User: The target is a globin from Acidithiobacillales: MEQVSPPKRRLEPLCEKITLPVIRAVVDDFYNRIQHHPTLAEPFSIVQDWELHKDRLVHYWWTVSGGLPYKDYRYALGDKHAPLGITHSLVDDWLALFHETMLDHMDADMARRWHGMAAGIGESLRLMFAPR

The starting design is an 82-residue minibinder: SFFSYFSFLLGGIPSLEEAIAMFTEMLEKAEEYKKEGESKKTLQRIYNHFLAHLQMLERRSSIFQGNPKLDEITDRFEKVAQ

Computed backbone of the complex, before any changes:
């Protein structure tokens, strides 16, 4: 019986190497930096509950990097407004700030790996929302 | 805004219909990117994000596992990223 191999494009279990406490520290630090950043602060000014937002982001990064979910967050598409205002330069600023933040909490190789995942999200944001 | 897209990704488990709709839109836009000559590197990064997110959903709920429409989207996305 021939073994059917699934796609080999899974991330290695990066969540276990970074660890949840470090993910939380990076997310906390990053979103504090965002609030004072010259170009990123304004798009994020609509956040009303930063602690809940950070909790959701920590869970997201944990699960997307291979972790088992530990919270059942609910979200409906109707909670969102039109996807306007995303530019290539905004995505660039987001990726750069995120990478800088990661480097303050982990070694360069681990930061590079996590930033690579973030770059995939960045490219998807350009695809979905930025003008061509 | 891009915050709205992130909130969708981070808000929890969508319905199967909602996930298919979002992933179909991503796929169709990625197919347009390819026609317009977008680099293989960029298309690969978009595909990797799609795949990581789909696999995250599969870990959270069995309703996303083995679905023929999601399989079709994945197959088409792989071709875009080749």
């Amino acid at each position: 019986m021939e073994q059917v191999s699934p796609p080999k494009r899974r991330l290695e279990p990066l969540c276990e190497k970074i660890t949840l406490p470090v993910i939380r520290a990076v997310v906390d630090d990053f979103y504090n930096r965002i609030q004072h950043h010259p170009t990123l602060a304004e798009p994020f000014s609509i956040v009303q509950d930063w602690e809940l937002h950070k909790d959701r982001l920590v869970h997201y990064w944990w699960t997307v990097s291979g972790g088992l979910p530990y919270k059942d967050y609910r979200y409906a598409l109707g909670d969102k407004h039109a996807p306007l205002g995303i530019t290539h330069s905004l995505v660039d600023d987001w990726l750069a700030l995120f990478h800088e933040t990661m480097l303050d909490h982990m070694d360069a190789d681990m930061a590079r790996r996590w930033h690579g995942m973030a770059a995939g999200i960045g490219e998807s944001l350009r695809l979905m929302f930025a003008p061509r | 805004s891009f915050f709205s897209y992130f909130s969708f990704l981070l808000g929890g488990i969508p319905s199967l219909e909602e996930a298919i709709a979002m992933f179909t839109e991503m796929l169709e836009k990625a197919e347009e990117y390819k026609k317009e000559g977008e680099s293989k590197k960029t298309l690969q990064r978009i595909y990797n994000h799609f795949l990581a997110h789909l696999q995250m959903l599969e870990r959270r709920s069995s309703i996303f596992q083995g679905n023929p429409k999601l399989d079709e989207i994945t197959d088409r996305f792989e071709k875009v990223a080749q």

Where do they meet?

Advisor: The binder's second and third helices lie against the target helix spanning A119 to M128. The third also reaches target Y60, T63 and V64, while the binder's first helix and N-terminal loop cover neighboring surface. Every structure and binding effect described here is computed, not measured.

User: Each candidate is built on, and compared with, the best design so far, the incumbent. What does R45L do in the third helix?

Advisor: It comes out ahead in the prediction and becomes the incumbent. Arginine rests against target A119 and E123; leucine keeps both and adds G120. A compact nonpolar side chain probably suits the shallow surface that alanine and glycine create.

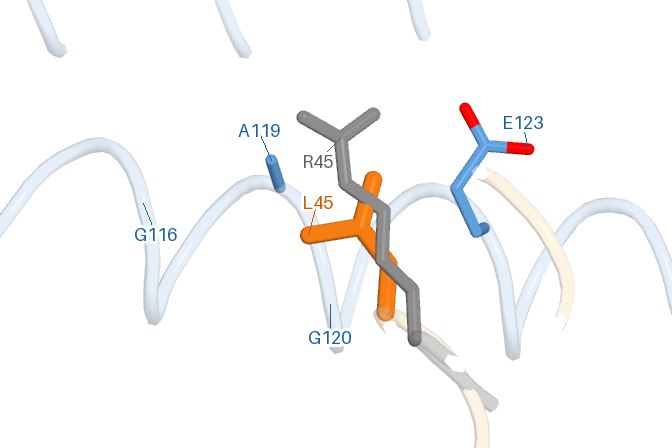
R45L, with the old side chain gray, the new one orange, and target A119, G120 and E123 blue. In every panel, a dashed line is a polar contact in that particular model; the text follows the consensus of the predictions, so the two can differ.

User: And I46Y, next door?

Advisor: The calculation strongly disfavors it, so isoleucine stays. Either residue contacts target E123 and L127, but with tyrosine, binder L45 loses target A119. The ring may be too bulky to let the helices sit closely.

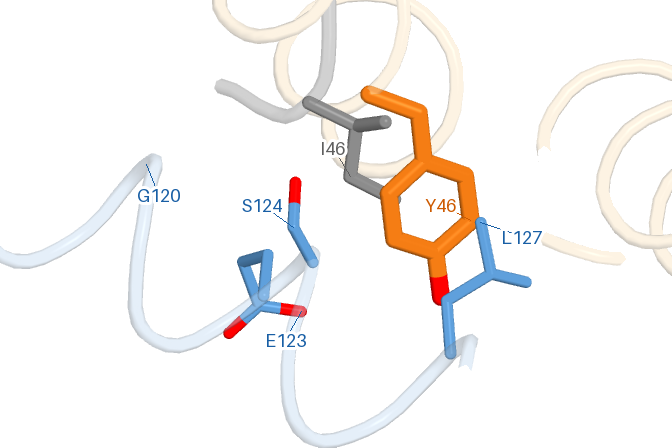
I46Y beside target E123, S124 and L127.

User: What about F3D in the N-terminal loop?

Advisor: Predicted binding is about the same, and a tie leaves the incumbent in place. Phenylalanine only grazes target D79, H81 and A82, and aspartate only grazes Y75, so there seems little to lose.

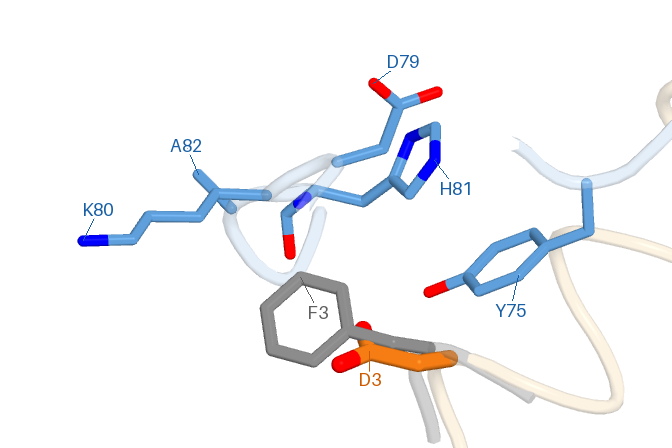
F3D with target Y75, D79, H81 and A82.

User: How does H49Y fare in the third helix?

Advisor: It comes out level and is not kept. Tyrosine preserves histidine's contacts with target G120, I121 and S124, but not its hydrogen bond to S124. The binder shifts, and its F2 finds new hydrophobic partners, which may compensate.

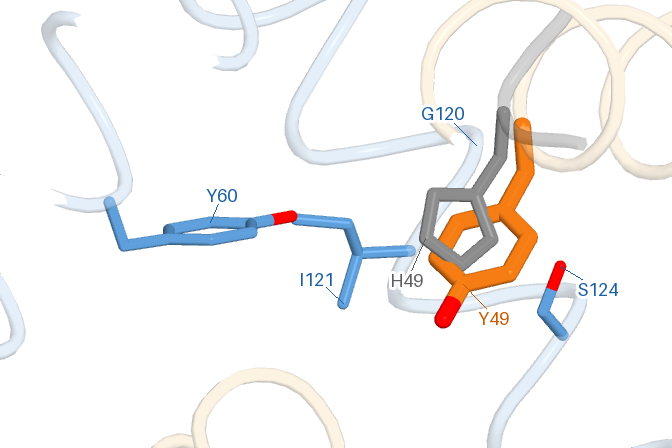
H49Y among target Y60, G120, I121 and S124.

User: G11E, in the first helix?

Advisor: The calculation has no preference, so glycine remains. Glycine skims target Y60 and Y73, whereas glutamate forms a salt bridge with target R56. The binder moves and its H49 loses the hydrogen bond to target S124, possibly cancelling the gain.

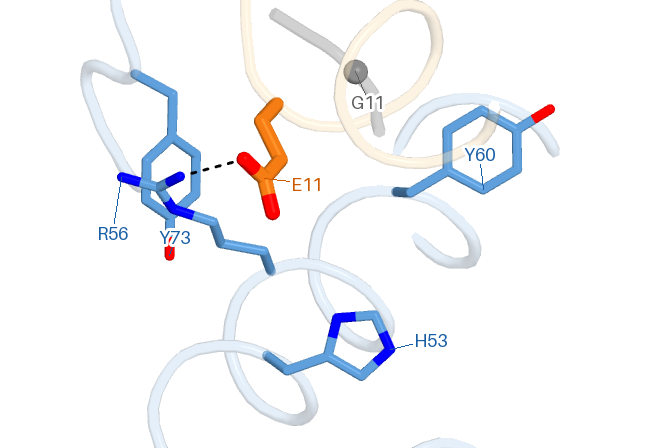
G11E near target R56, Y60 and Y73.

User: What happens with E58Q in the third helix?

Advisor: The prediction hardly moves, and the incumbent stands. Neither side chain holds a lasting target contact in this comparison, which may be why the charge matters little.

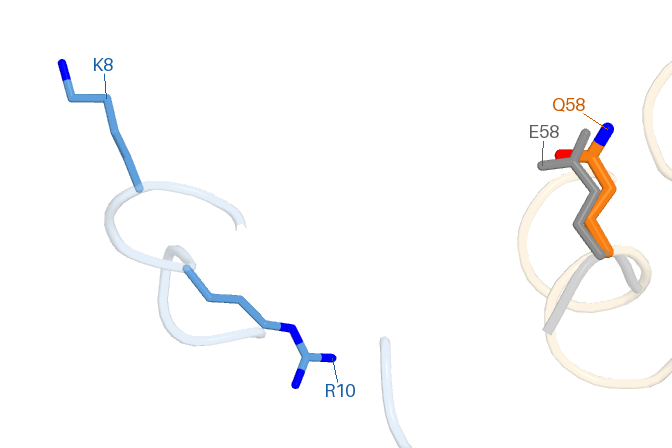
E58Q with target K8 and R10.

User: And M56K, in the same helix?

Advisor: This candidate ties in the prediction and is set aside. Lysine meets target T63 and V64 as methionine does, presumably through its hydrocarbon stem. Elsewhere, a hydrogen bond to target Y60 appears and the one to S124 disappears.

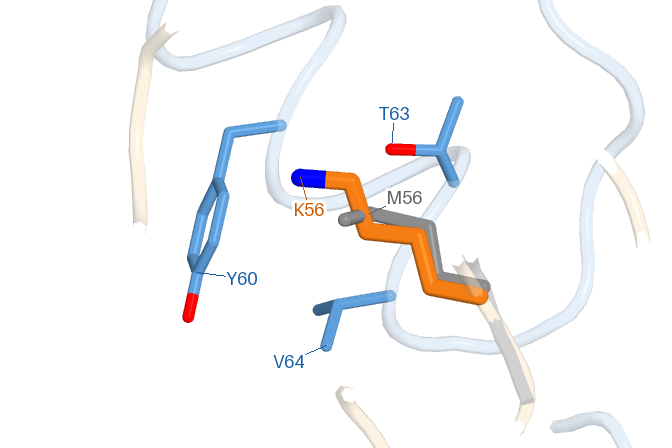
M56K beside target Y60, T63 and V64.

User: Back in the loop, what does F3W do?

Advisor: It is predicted to bind about as tightly, so phenylalanine stays. Tryptophan turns glancing contacts into fuller ones with target I46 and A82. Since aspartate also ties, this position appears undemanding.

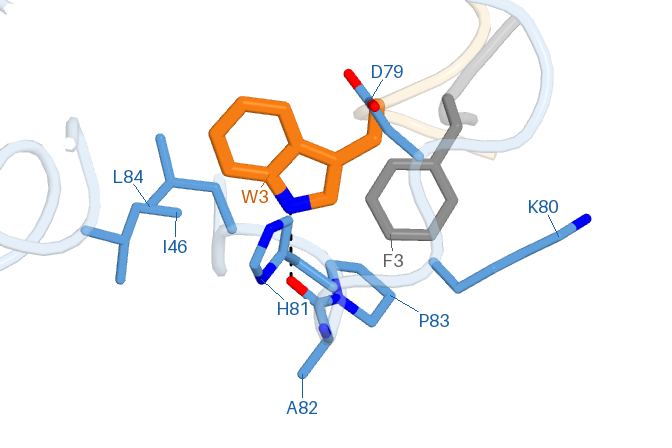
F3W with target I46, D79, H81 and A82.

User: How about S7W in the first helix?

Advisor: Neither favored nor disfavored, it is not carried forward. Serine brushes target A76 and L77, while tryptophan lies against target H53 and R56. The contacts don't explain why the added surface brings nothing.

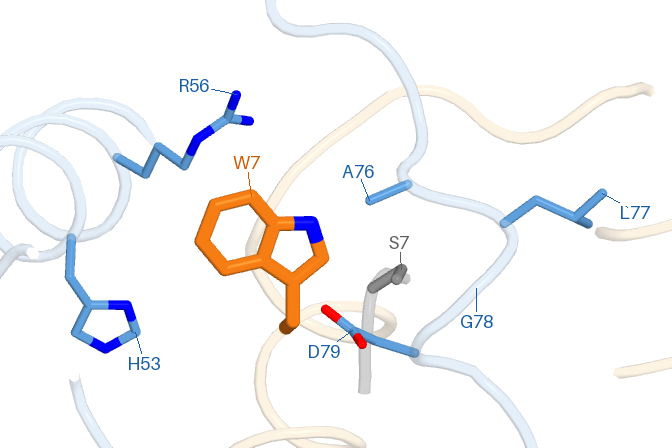
S7W among target H53, R56, A76 and L77.

User: And L9P, two residues along?

Advisor: The computed result is essentially unchanged, and leucine stays. Its faint contact with target Y60 vanishes and the binder repositions. Proline usually strains a helix, so its tolerance suggests that the interface depends little on this stretch.

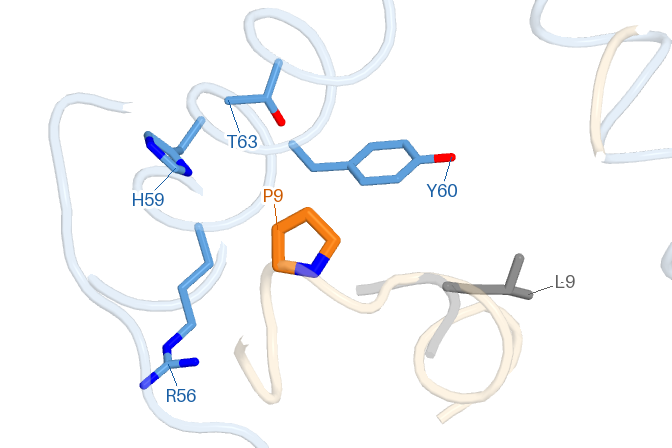
L9P near target R56 and Y60, with the old binder laid onto the new pose.

User: What does L51D do in the third helix?

Advisor: It draws level in the calculation and is dropped. Leucine leans on target R9, while aspartate finds no stable partner despite its complementary charge. Binder L10 and M56 gain contact with target Y60, perhaps offsetting the loss.

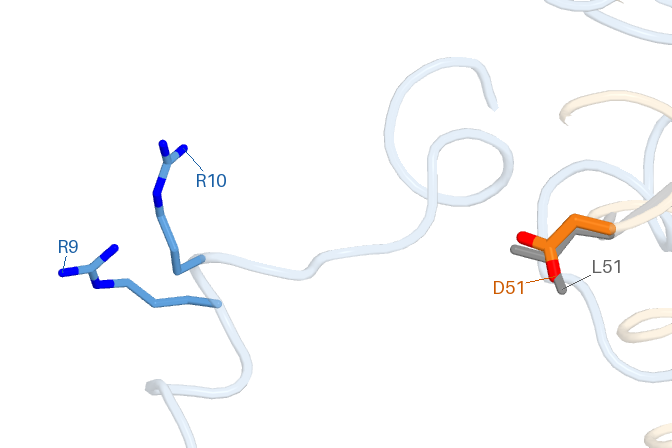
L51D beside target R9 and R10.

User: S7F, in the first helix?

Advisor: Predicted binding holds steady, so serine remains. Phenylalanine trades light contact with target A76 and L77 for a nonpolar contact with L57, with no more benefit than tryptophan gives.

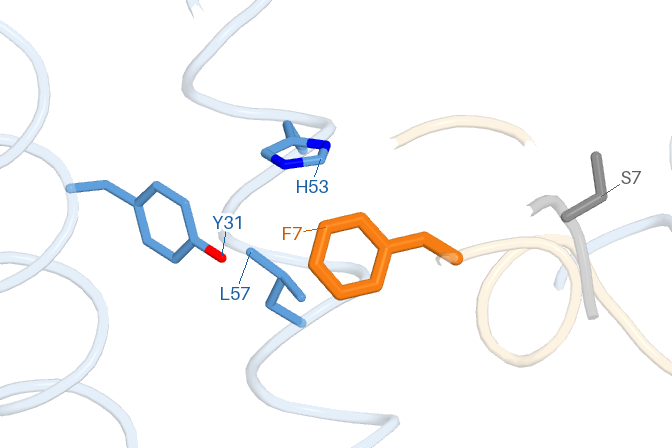
S7F near target H53 and L57, with the old binder laid onto the new pose.

User: What about E18S in the second helix?

Advisor: The prediction rates it about equal, and the incumbent continues. Glutamate touches target Y75, but the shorter serine has no consistent partner, suggesting that this contact is dispensable.

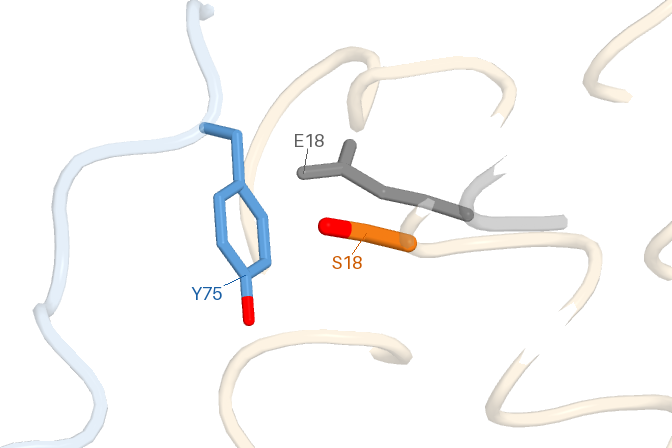
E18S with target Y75.

User: How does H49N fare in the third helix?

Advisor: It is predicted to bind more tightly and joins R45L in the incumbent. Like histidine, asparagine contacts target G120 and I121 and hydrogen-bonds to S124, though it no longer nestles against that serine. The binder resettles: its H53 hydrogen-bonds to target Y60, and its L51 reaches target L11. A smaller polar residue may let the helix seat better than either histidine or tyrosine allows.

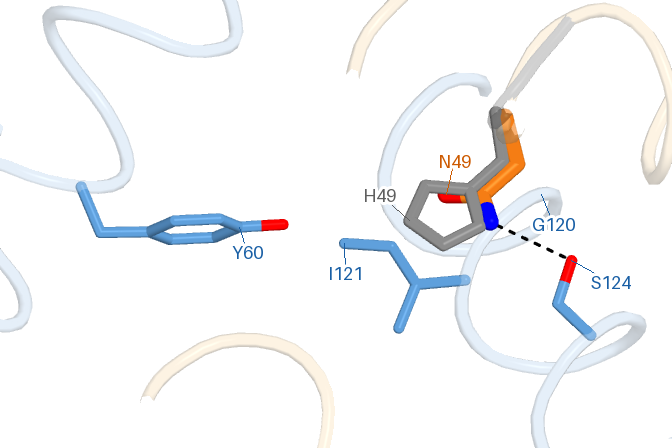
H49N among target Y60, G120, I121 and S124.

User: And A52P, one turn along?

Advisor: It comes out far behind in the prediction, so alanine stays. Alanine lightly touches target L11 and V64, proline only V64. The binder shifts, its L51 loses target R9 and L11, and its Q55 loses a hydrogen bond to the R9 backbone. Lacking a backbone amide hydrogen, proline probably distorts this central helix.

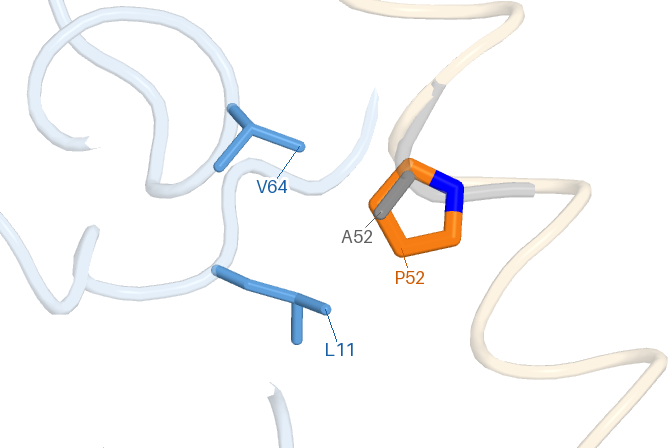
A52P beside target L11 and V64.

User: What does L9F do in the first helix?

Advisor: The calculation finds no real difference, and leucine is retained. Phenylalanine reaches target Y60 as the binder shifts, whereas leucine has no regular partner in this incumbent. Together with the proline result, that suggests a permissive position.

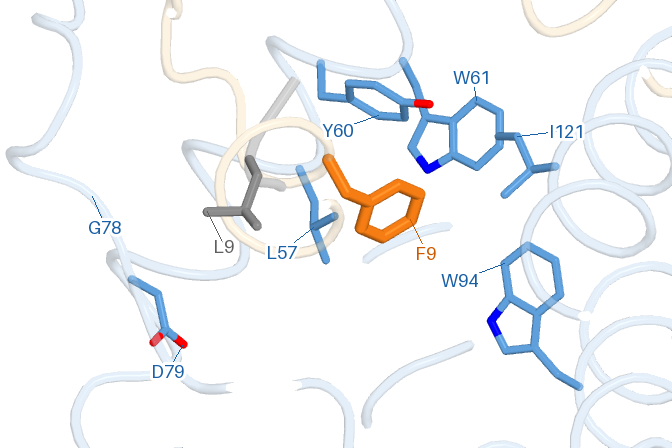
L9F with target L57, Y60 and W61.

User: M26G, in the second helix?

Advisor: Weaker binding is predicted, so methionine stays. It sits against target M128, while glycine scarcely reaches L127 or M128. The binder moves, losing contacts with target R9 and L11 while gaining others. Both the missing hydrophobic side chain and glycine's flexibility could contribute.

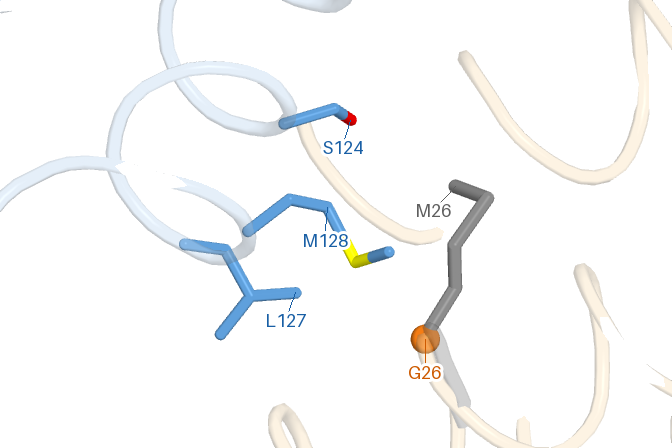
M26G near target S124, L127 and M128.

User: And S7Y, in the first helix?

Advisor: It matches the incumbent in the prediction and is not adopted. Serine has no persistent contact here; tyrosine, in a shifted pose, hydrogen-bonds to target H53 and touches L77. As with the other aromatics, extra contact brings no predicted advantage.

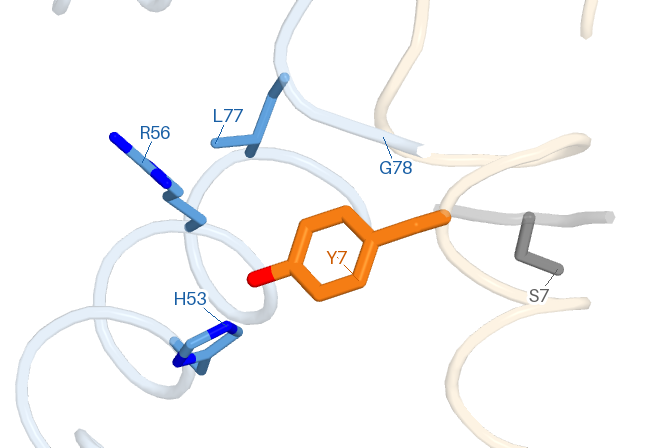
S7Y near target H53 and L77, with the old binder laid onto the new pose.

User: Which design is best overall?

Advisor: The one carrying R45L and H49N, which comes out far ahead of the start in the prediction and has a confidently modelled interface: SFFSYFSFLLGGIPSLEEAIAMFTEMLEKAEEYKKEGESKKTLQLIYNNFLAHLQMLERRSSIFQGNPKLDEITDRFEKVAQ

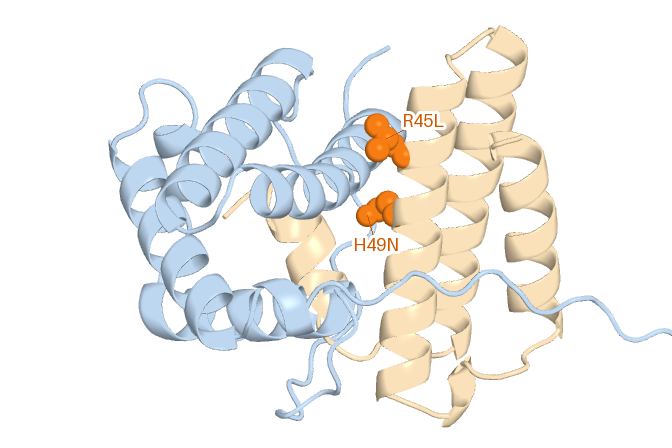
The final complex, with the target pale blue, the binder pale orange, and binder L45 and N49 as orange spheres.

User: What does this target want from a binder?

Advisor: The predictions favor an intact third helix fitted closely to target A119 through L127. On the binder, that means nonpolar leucine at 45, isoleucine rather than a bulky tyrosine at 46, and a small hydrogen-bonding asparagine at 49, facing target S124. In the second helix, they favor keeping hydrophobic M26 against target M128. Binder H53 extends the modelled interface to target Y60, and binder L51 and Q55 extend it to the target's R9 to L11 loop, although L51 is replaceable.

The calculation is largely indifferent to the mutations tried in the binder's N-terminal loop and first helix, even those that add contacts. What it disfavors is tyrosine at 46, proline at 52 and, less severely, glycine at 26.